# Side-chain chemistry at a nanobody interface with a Methanosarcina response regulator receiver

A tryptophan, the first of two in a row, stands out in a loop of the target, a response regulator receiver from Methanosarcina. The binder is a 120-residue nanobody. All structures and binding outcomes here come from prediction, not experiment.

Target sequence: MREKILIMGNGNNVHNNLQKVLEAENYNVVSASDNFSAIETVNEEKPDLVLLDTVYLETDGFEICRQLKDSPRYWWIPIMMLSERNKTEDGIKAFDSGADDYITMPFNPLELKARVGMILRRSRI

Starting binder: EVQLAESGGGLVEPGGSLRLSCAASGRIFSIRIMGWGRQAPGKQRELVATINSSGETYYVDSVKGRFTISRDNAKNTVYLQMNSLKPEDTAVYYCNALLRLDSGRWVGSWGQGTQVTVSS

The predicted pose of the binder on its target:
């Protein structure tokens, strides 16, 4: 079965390109709806990986990461933060929130493929 | 460095009970999640039960009502009380924890496992 990747972002062109690159790698990619909380979306989609923007629905993405990692039900789901270019402190914030990795947007497709593959291989439960 | 030390596995008859324990040790600032997974021969590892620092729990459906997870925060220890055991509960049970170290780093860790065998 193809691994499911949930993208939690604002749906801009960069996020659409993320989805296209990952679908070309034969992942099942789903983008979050604006109408649901992060926890509700994770509960419905049951993803194998979450790609989470540092700002999602005008909410601090790092706080969302902390909430998911505190959940007894969802904490093992890996989270990769999507960091803006020129936000050098985002790596530290990703680490502090419990995120498994981060990638700078706009992304390098080869880097994205390698990091996603590595996370999914490591975190199987 | 963090170490997870499991104990309490063994051989029991169907309908019997076992209590697993797992102690976390090392330079630990806090423990966010503790829990148990299991892996039967030829099958994928599955989550069994987890508990967070405020005491919220989650159980896989196949063990609800039979298994109870609890934790002793003073000892950094998690317990799994397994009642009404069935042959399909036979597996290696692994302790699991998500911790923040004194350095500020997050560590997810699995123990080495303890065998539980339920057979007549």
């Amino acid at each position: 079965m193809r691994e499911k990747i949930l993208i939690m972002g604002n749906g801009n062109n960069v996020h659409n390109n993320l989805q296209k690159v990952l679908e070309a790698e034969n992942y099942n990619v789903v983008s979050a709806s604006d109408n649901f909380s992060a926890i509700e979306t994770v509960n419905e989609e049951k993803p194998d990986l979450v790609l989470l923007d540092t700002v999602y629905l005008e909410t601090d993405g790092f706080e969302i990461c902390r909430q998911l990692k505190d959940s007894p039900r969802y904490w093992w789901i890996p989270i990769m933060m999507l960091s803006e270019r020129n936000k050098t402190e985002d790596g530290i914030k990703a680490f502090d929130s419990g995120a498994d990795d981060y990638i700078t947007m706009p992304f390098n497709p080869l880097e994205l493929k390698a990091r996603v593959g590595m996370i999914l291989r490591r975190s199987r439960i | 460095e963090v170490q997870l030390a499991e104990s309490g596995g063994g051989l029991v008859e169907p309908g019997g009970s076992l209590r697993l324990s797992c102690a976390a040790s090392g330079r630990i600032f806090s423990i966010r999640i503790m829990g148990w997974g299991r892996q039967a021969p030829g099958k994928q590892r599955e989550l069994v039960a987890t508990i967070n620092s405020s005491g919220e729990t989650y159980y896989v459906d196949s063990v609800k009502g039979r298994f109870t997870i609890s934790r002793d925060n003073a000892k950094n220890t998690v317990y799994l009380q397994m009642n009404s055991l069935k042959p399909e509960d036979t597996a290696v049970y692994y302790c699991n924890a998500l911790l923040r170290l004194d350095s500020g780093r997050w560590v997810g860790s699995w123990g080495q496992g303890t065998q539980v065998t339920v057979s007549s």

Numbering is sequential along each chain, not by an antibody scheme. In the starting model, that tryptophan, target Trp75, meets binder Ile33, Asn96 and Leu98. The binder's CDR2 loop gathers around target Pro72, while binder Arg32 and Arg100 form salt bridges with target Asp70 and Asp96, respectively. Each variant is built on and compared with the current lead, initially the starting binder.

## 1. Position 98

Carrying glycine in place of Leu98, the binder is predicted to be about unchanged in binding. This CDR3 leucine rests against target Trp75, and glycine has no side chain to offer the ring. The variant cannot be placed reliably, so contacts do not explain the tie. The mutation is not kept.

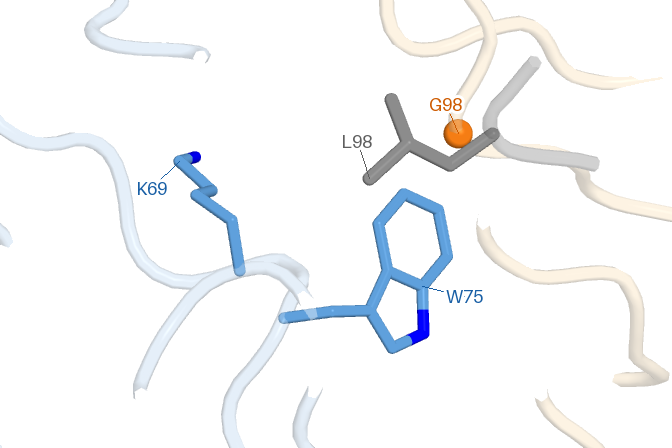
Glycine (new, orange) in place of binder Leu98 (old, gray), with target Lys69 and Trp75 in blue. Dashes in these pictures mark polar contacts in a single prediction; some don't hold up in repeat predictions, and the text doesn't count them.

## 2. Position 52

The mutation modeled here is tryptophan in place of Asn52, and it appears to impair binding. The CDR2 asparagine hydrogen-bonds to the backbone of target Asp70 and lies against target Pro72. Tryptophan is probably too bulky to do the same, although its placement is uncertain. Asn52 stays.

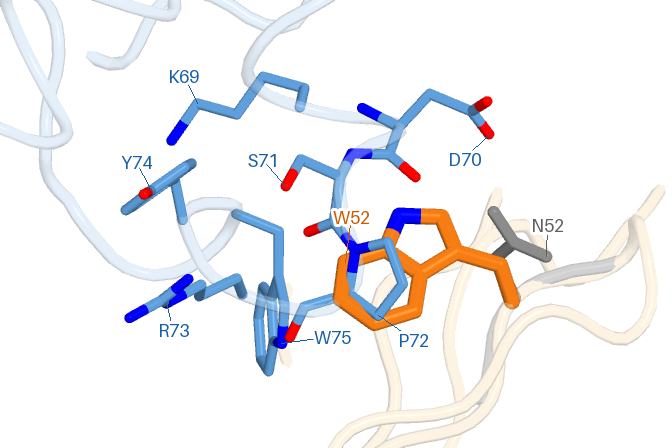
Tryptophan in place of binder Asn52, overlaid on the earlier design's pose, with target Lys69 through Trp75.

## 3. Position 104

Against the current lead, the variant with proline in place of Gly104 is predicted to bind far more tightly. The CDR3 glycine only grazes target Phe95, whereas proline sits against target Ile92 and Asp96. Its ring adds nonpolar surface and may also stiffen the loop in a useful shape. Although binder Arg32 loses its packing against target Asp70, this variant becomes the current lead.

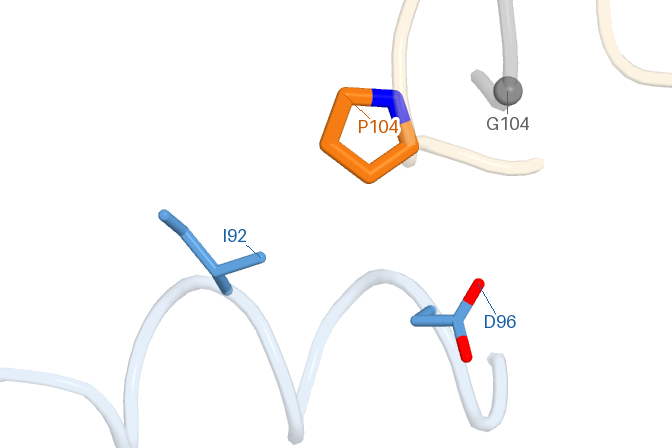
Proline in place of binder Gly104, with target Ile92 and Asp96.

## 4. Positions 32 and 58

As for lysine in place of Arg32 with phenylalanine in place of Tyr58, predicted binding is far looser. In CDR1, Arg32 pairs with target Asp70, hydrogen-bonds to the backbones of target Arg66 and Ser97, and leans on target Lys69. Lysine, lacking the branched guanidinium group, keeps only the last contact. Phe58 retains target Pro72 and Arg73 and adds Trp76, while binder Leu47 loses target Ile125. The missing polar bonds are the likelier cause, but neither mutation is isolated. Both are dropped.

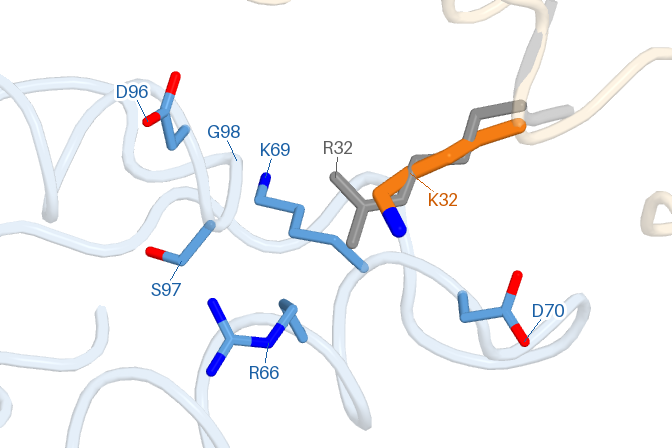
Lysine in place of binder Arg32, with target Arg66, Lys69, Asp70 and Ser97.

## 5. Positions 58 and 98

With aspartate in place of Tyr58 and glycine in place of Leu98, the binder is predicted to be greatly impaired. Asp58 still touches target Pro72 and Arg73 and gains a salt bridge to the latter, but the positive charge of binder Lys64 now lies near that arginine too. Gly98 hardly reaches target Trp75. The new ion pair does not appear to offset the costs, and the current lead stands.

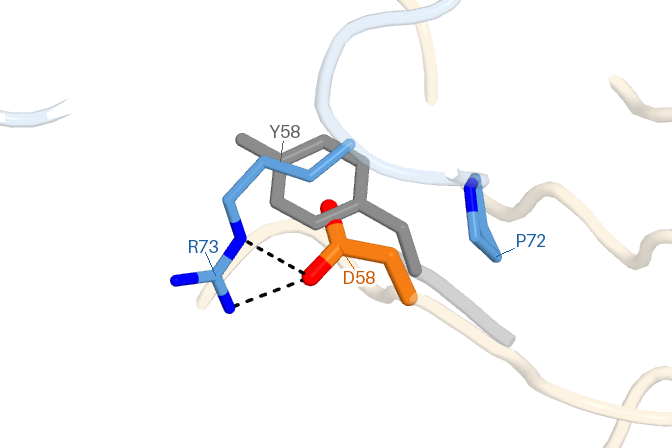
Aspartate in place of binder Tyr58, with target Pro72 and Arg73.

## 6. Position 98

Modeled alone on the current lead, glycine in place of Leu98 appears to weaken binding. Contact with target Trp75 nearly vanishes, though binder Arg32 regains its packing against target Asp70. Leucine is retained: its nonpolar contact seems to matter with Pro104 present, despite the tie in variant 1. The larger loss in variant 5 suggests that Asp58 is no help there.

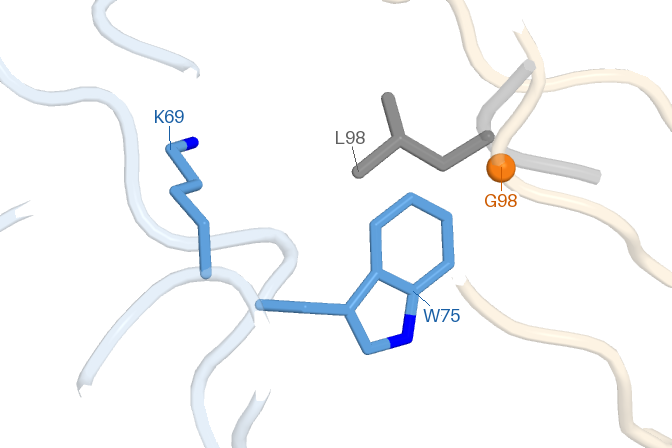
Glycine in place of binder Leu98, with target Lys69 and Trp75.

## 7. Positions 33 and 106

Relative to the current lead, the variant with aspartate in place of Ile33 and tyrosine in place of Trp106 is computed to bind far more weakly. Ile33 contacts target Asp70 and Trp75, while Trp106 covers target Gly98 and hydrogen-bonds to the backbone of target Asp96. No dependable arrangement emerges for the variant. Repulsion between carboxylates and a smaller ring at 106 are both plausible causes. Neither mutation is kept.

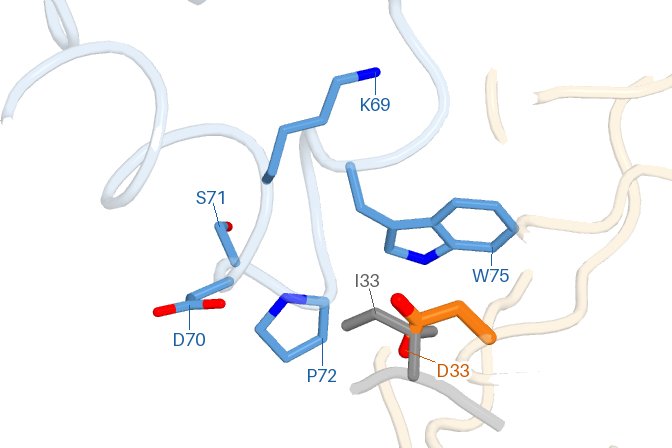
Aspartate in place of binder Ile33, with target Asp70, Pro72 and Trp75.

## 8. Position 104

In the case of leucine in place of Pro104, binding is predicted to loosen. Proline's close fit against target Ile92 and Asp96 gives way to glancing contact with target Phe95 and Asp96. Since neither glycine nor leucine matches proline, the compact, constrained ring probably matters more than hydrophobicity alone. Pro104 stays.

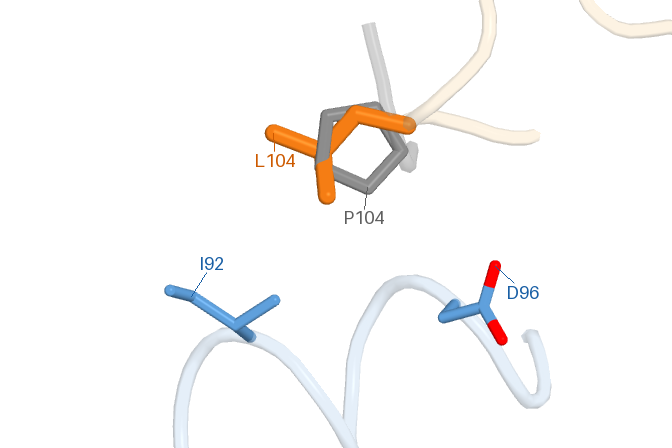
Leucine in place of binder Pro104, with target Ile92 and Asp96.

## 9. Positions 57 and 100

Carrying isoleucine in place of Thr57 and histidine in place of Arg100, the binder is expected to bind much less well. Thr57 only brushes target Pro72, but Arg100 forms the salt bridge to target Asp96. The shorter, mostly neutral histidine is unlikely to preserve it, though the variant's geometry is uncertain and the two effects cannot be separated. Both mutations are discarded.

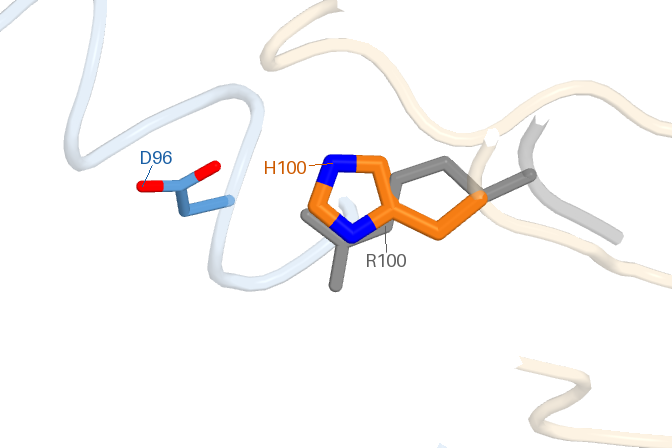
Histidine in place of binder Arg100, with target Asp96.

## 10. Position 100

Here the model has serine in place of Arg100, which appears to impair binding severely. Serine has neither the charge nor the reach to replace the salt bridge with target Asp96, and the binder finds no well-defined position. This single mutation points to the CDR3 arginine as an anchor, whose loss could also account for variant 9. Arg100 stays.

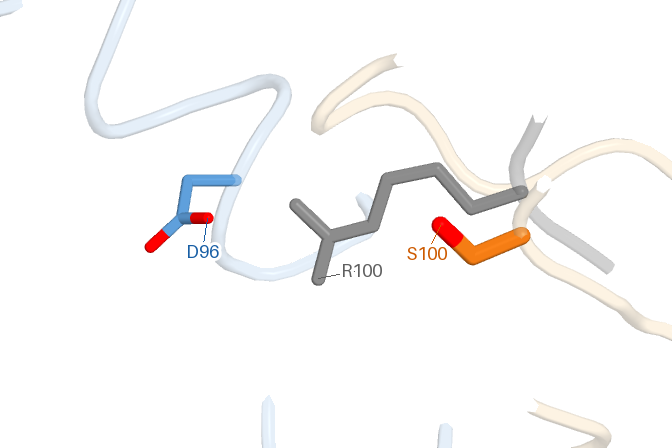
Serine in place of binder Arg100, with target Asp96.

## 11. Position 105

Set against the current lead, the variant with isoleucine in place of Arg105 has far weaker predicted binding. Both side chains lie against target Phe95, but only arginine hydrogen-bonds to the backbone of target Asp100. That bond seems to be worth more than relief from the nearby positive charge of target Arg122. Arg105 is retained.

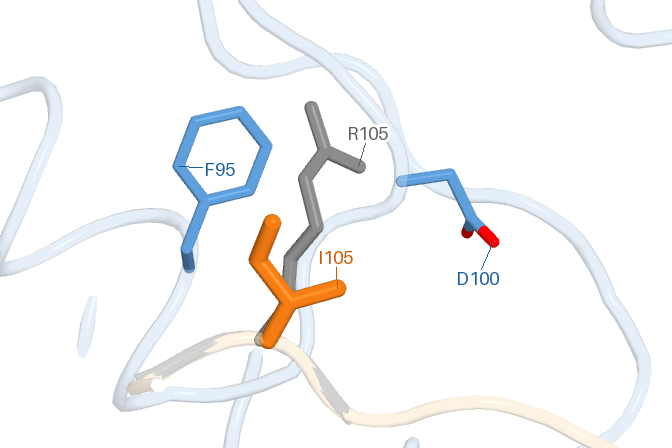
Isoleucine in place of binder Arg105, with target Phe95 and Asp100.

## 12. Positions 56 and 96

For aspartate in place of both Glu56 and Asn96, the prediction is much looser binding. Binder Glu56 touches target Pro72, and binder Asn96 touches target Trp75. The variant's own contacts cannot be assigned with confidence. Burying a charge beside the indole ring may be costly, but shortening residue 56 could also contribute. The current lead stands.

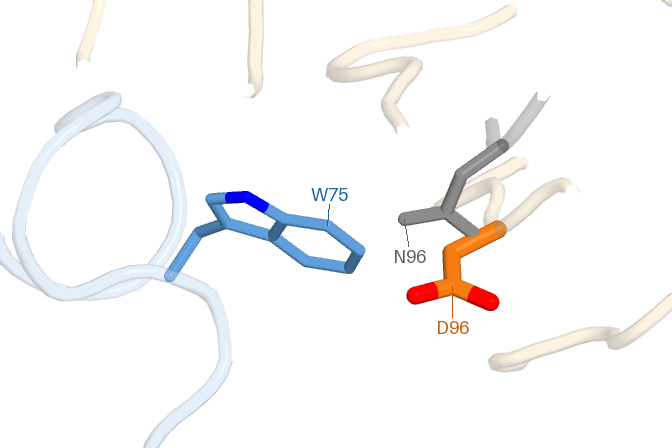
Aspartate in place of binder Asn96, with target Trp75.

## 13. Position 50

With isoleucine in place of Thr50, the binder is predicted to be strongly impaired. This CDR2 threonine fits against target Pro72 and Trp75 and hydrogen-bonds to the proline's backbone. Isoleucine is larger and lacks the hydroxyl, and either difference could matter, although no trustworthy model of the complex shows which. Thr50 stays.

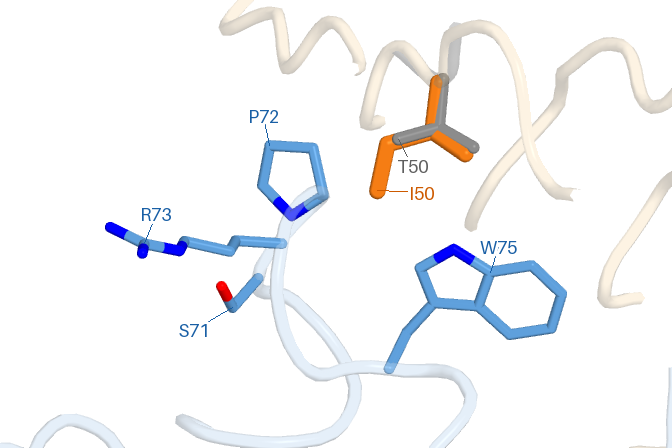
Isoleucine in place of binder Thr50, overlaid on the earlier design's pose, with target Pro72 and Trp75.

## 14. Positions 58 and 108

Modeled together, aspartate in place of Tyr58 and arginine in place of Gly108 appear to enhance binding. Gly108, in CDR3, has no lasting contact. Arginine forms a salt bridge with target Asp100, lies against target Trp76, and hydrogen-bonds to that residue's backbone and to target Ser123, despite the like charge of target Lys69 nearby. Asp58 adds a salt bridge to target Arg73.

Elsewhere, binder Thr50 moves its hydrogen bond from target Pro72 to Trp75, binder Trp106 bonds to the backbone of target Phe95, and binder Trp110 meets target Trp76. Variants 5 and 6 hint that the benefit comes from Arg108, but it is not isolated. Both mutations enter the current lead.

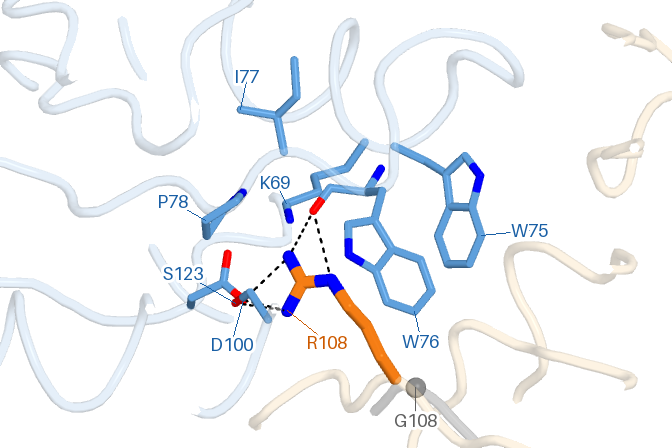
Arginine in place of binder Gly108, with target Lys69, Trp76, Asp100 and Ser123.

## 15. Positions 102 and 108

Compared with the current lead, the variant with valine in place of Asp102 and glycine in place of Arg108 is predicted to bind far more weakly. Neither residue at 102 engages the target consistently. Gly108 forfeits the arginine's whole network, and binder Thr50, Arg105 and Trp106 lose hydrogen bonds, though Thr50 recovers its bond to target Pro72. This supports a role for Arg108 without excluding an indirect effect of valine. Neither mutation is kept.

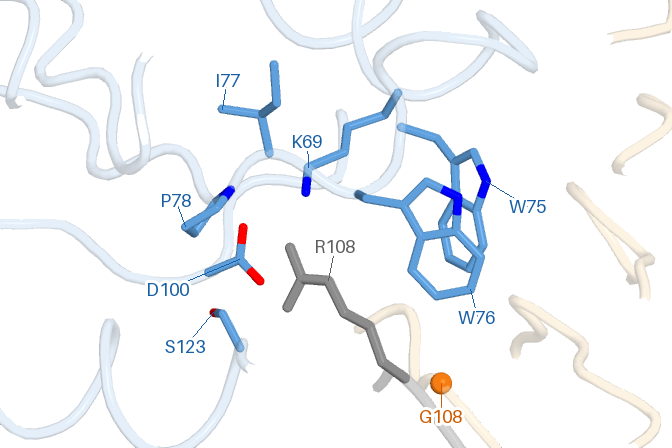
Glycine in place of binder Arg108, with target Trp76, Asp100 and Ser123.

## 16. Positions 32 and 33

As for tyrosine in place of Arg32 with proline in place of Ile33, computed binding is far looser. Tyrosine loses the salt bridge and backbone hydrogen bonds and merely skims target Asp70. Proline keeps target Trp75 but not Asp70. Binder Thr50 and Arg105 also lose hydrogen bonds, while Arg108 gains one to the backbone of target Trp75. Lost charge, a distorted CDR1 or both may be responsible, and the variant is dropped.

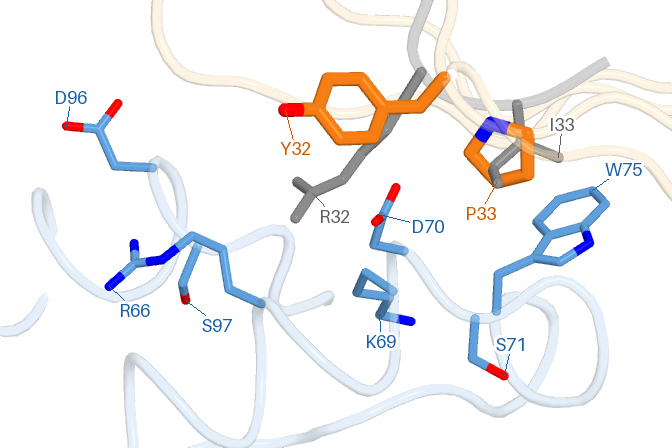
Tyrosine and proline in place of binder Arg32 and Ile33, with target Arg66, Asp70, Trp75 and Ser97.

## 17. Positions 58 and 108

Carrying glutamate in place of Asp58 and asparagine in place of Arg108, the binder is predicted to be greatly weakened. Glutamate preserves the contacts with target Pro72 and Arg73, salt bridge included. Asparagine touches target Trp75 but gives up Trp76, Asp100 and Ser123. Among other shifts, binder Trp110 leaves target Trp76 and binder Arg32 loses its bond to target Arg66. Asparagine's short reach is the likelier cause, though unproven. The current lead stands.

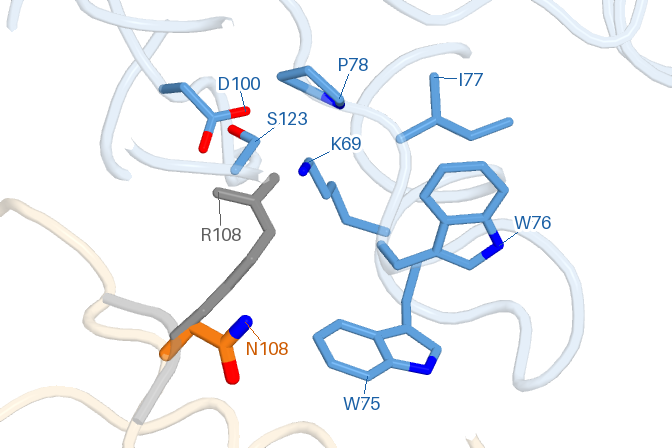
Asparagine in place of binder Arg108, with target Trp75, Trp76, Asp100 and Ser123.

## 18. Positions 98 and 108

This model combines phenylalanine in place of Leu98 with tyrosine in place of Arg108, and binding appears essentially unaffected. Phe98 keeps target Trp75 and adds Lys69 and Gly98. Tyr108 lies against both target tryptophans and hydrogen-bonds to target Lys69 and Asp100. Binder Leu47 gains contact with target Trp75, while binder Thr50 and Trp106 lose hydrogen bonds. Broader aromatic contact may compensate for the lost salt bridge, though one mutation could be masking the other. The current lead is retained.

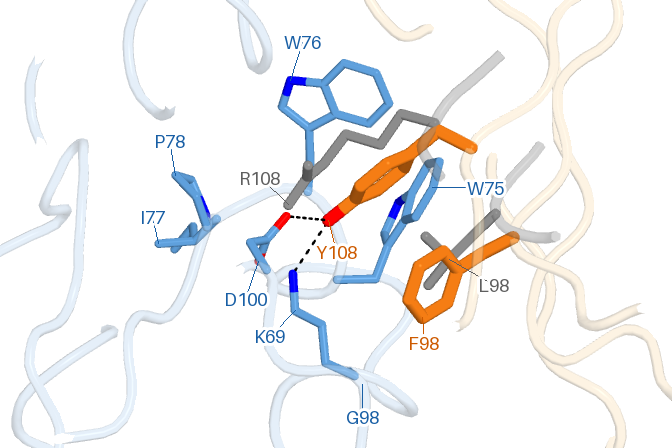
Tyrosine in place of binder Arg108 and phenylalanine in place of Leu98, with target Lys69, Trp75, Trp76, Gly98 and Asp100.

## The final design and what the target favors

The best design is variant 14, which carries Asp58, Pro104 and Arg108. Its interface is modeled with confidence, and it is predicted to bind far better than the starting binder.

Final sequence: EVQLAESGGGLVEPGGSLRLSCAASGRIFSIRIMGWGRQAPGKQRELVATINSSGETDYVDSVKGRFTISRDNAKNTVYLQMNSLKPEDTAVYYCNALLRLDSPRWVRSWGQGTQVTVSS

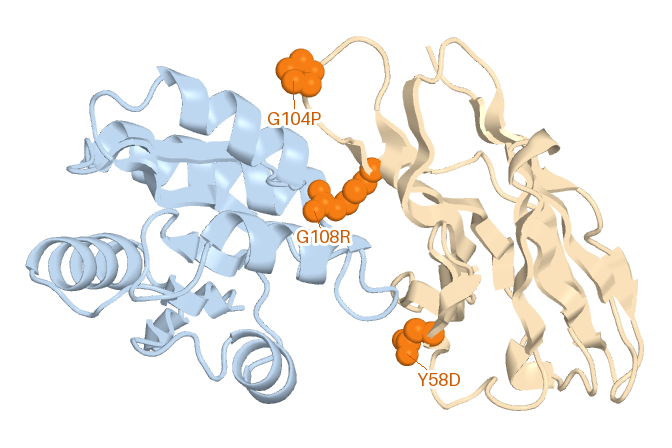
The whole final complex, with the target pale blue, the binder pale orange and side chains that differ from the start as orange spheres.

The predictions favor a binder that surrounds target Pro72, Trp75 and Trp76 with uncharged side chains: nonpolar at binder positions 33 and 98, and small and polar at 50, 52 and 96. Around this patch they favor arginines at 32, 100 and 105, which reach target Asp70, Asp96 and the backbone of Asp100, respectively. The evidence for 32, 33 and 96 comes only from paired mutations.

Proline at binder position 104 gives the clearest single predicted gain. Position 108 appears to suit a long side chain that touches target Trp76 and bonds to target Asp100, either arginine or, alongside Phe98, tyrosine. Binder Asp58 pairs with target Arg73 but has no demonstrated benefit of its own.

The models disfavor shortening the arginines, enlarging binder residues 50 or 52, removing the side chain at 98 once Pro104 is present and, more tentatively, placing carboxylates beside target Trp75 or Asp70.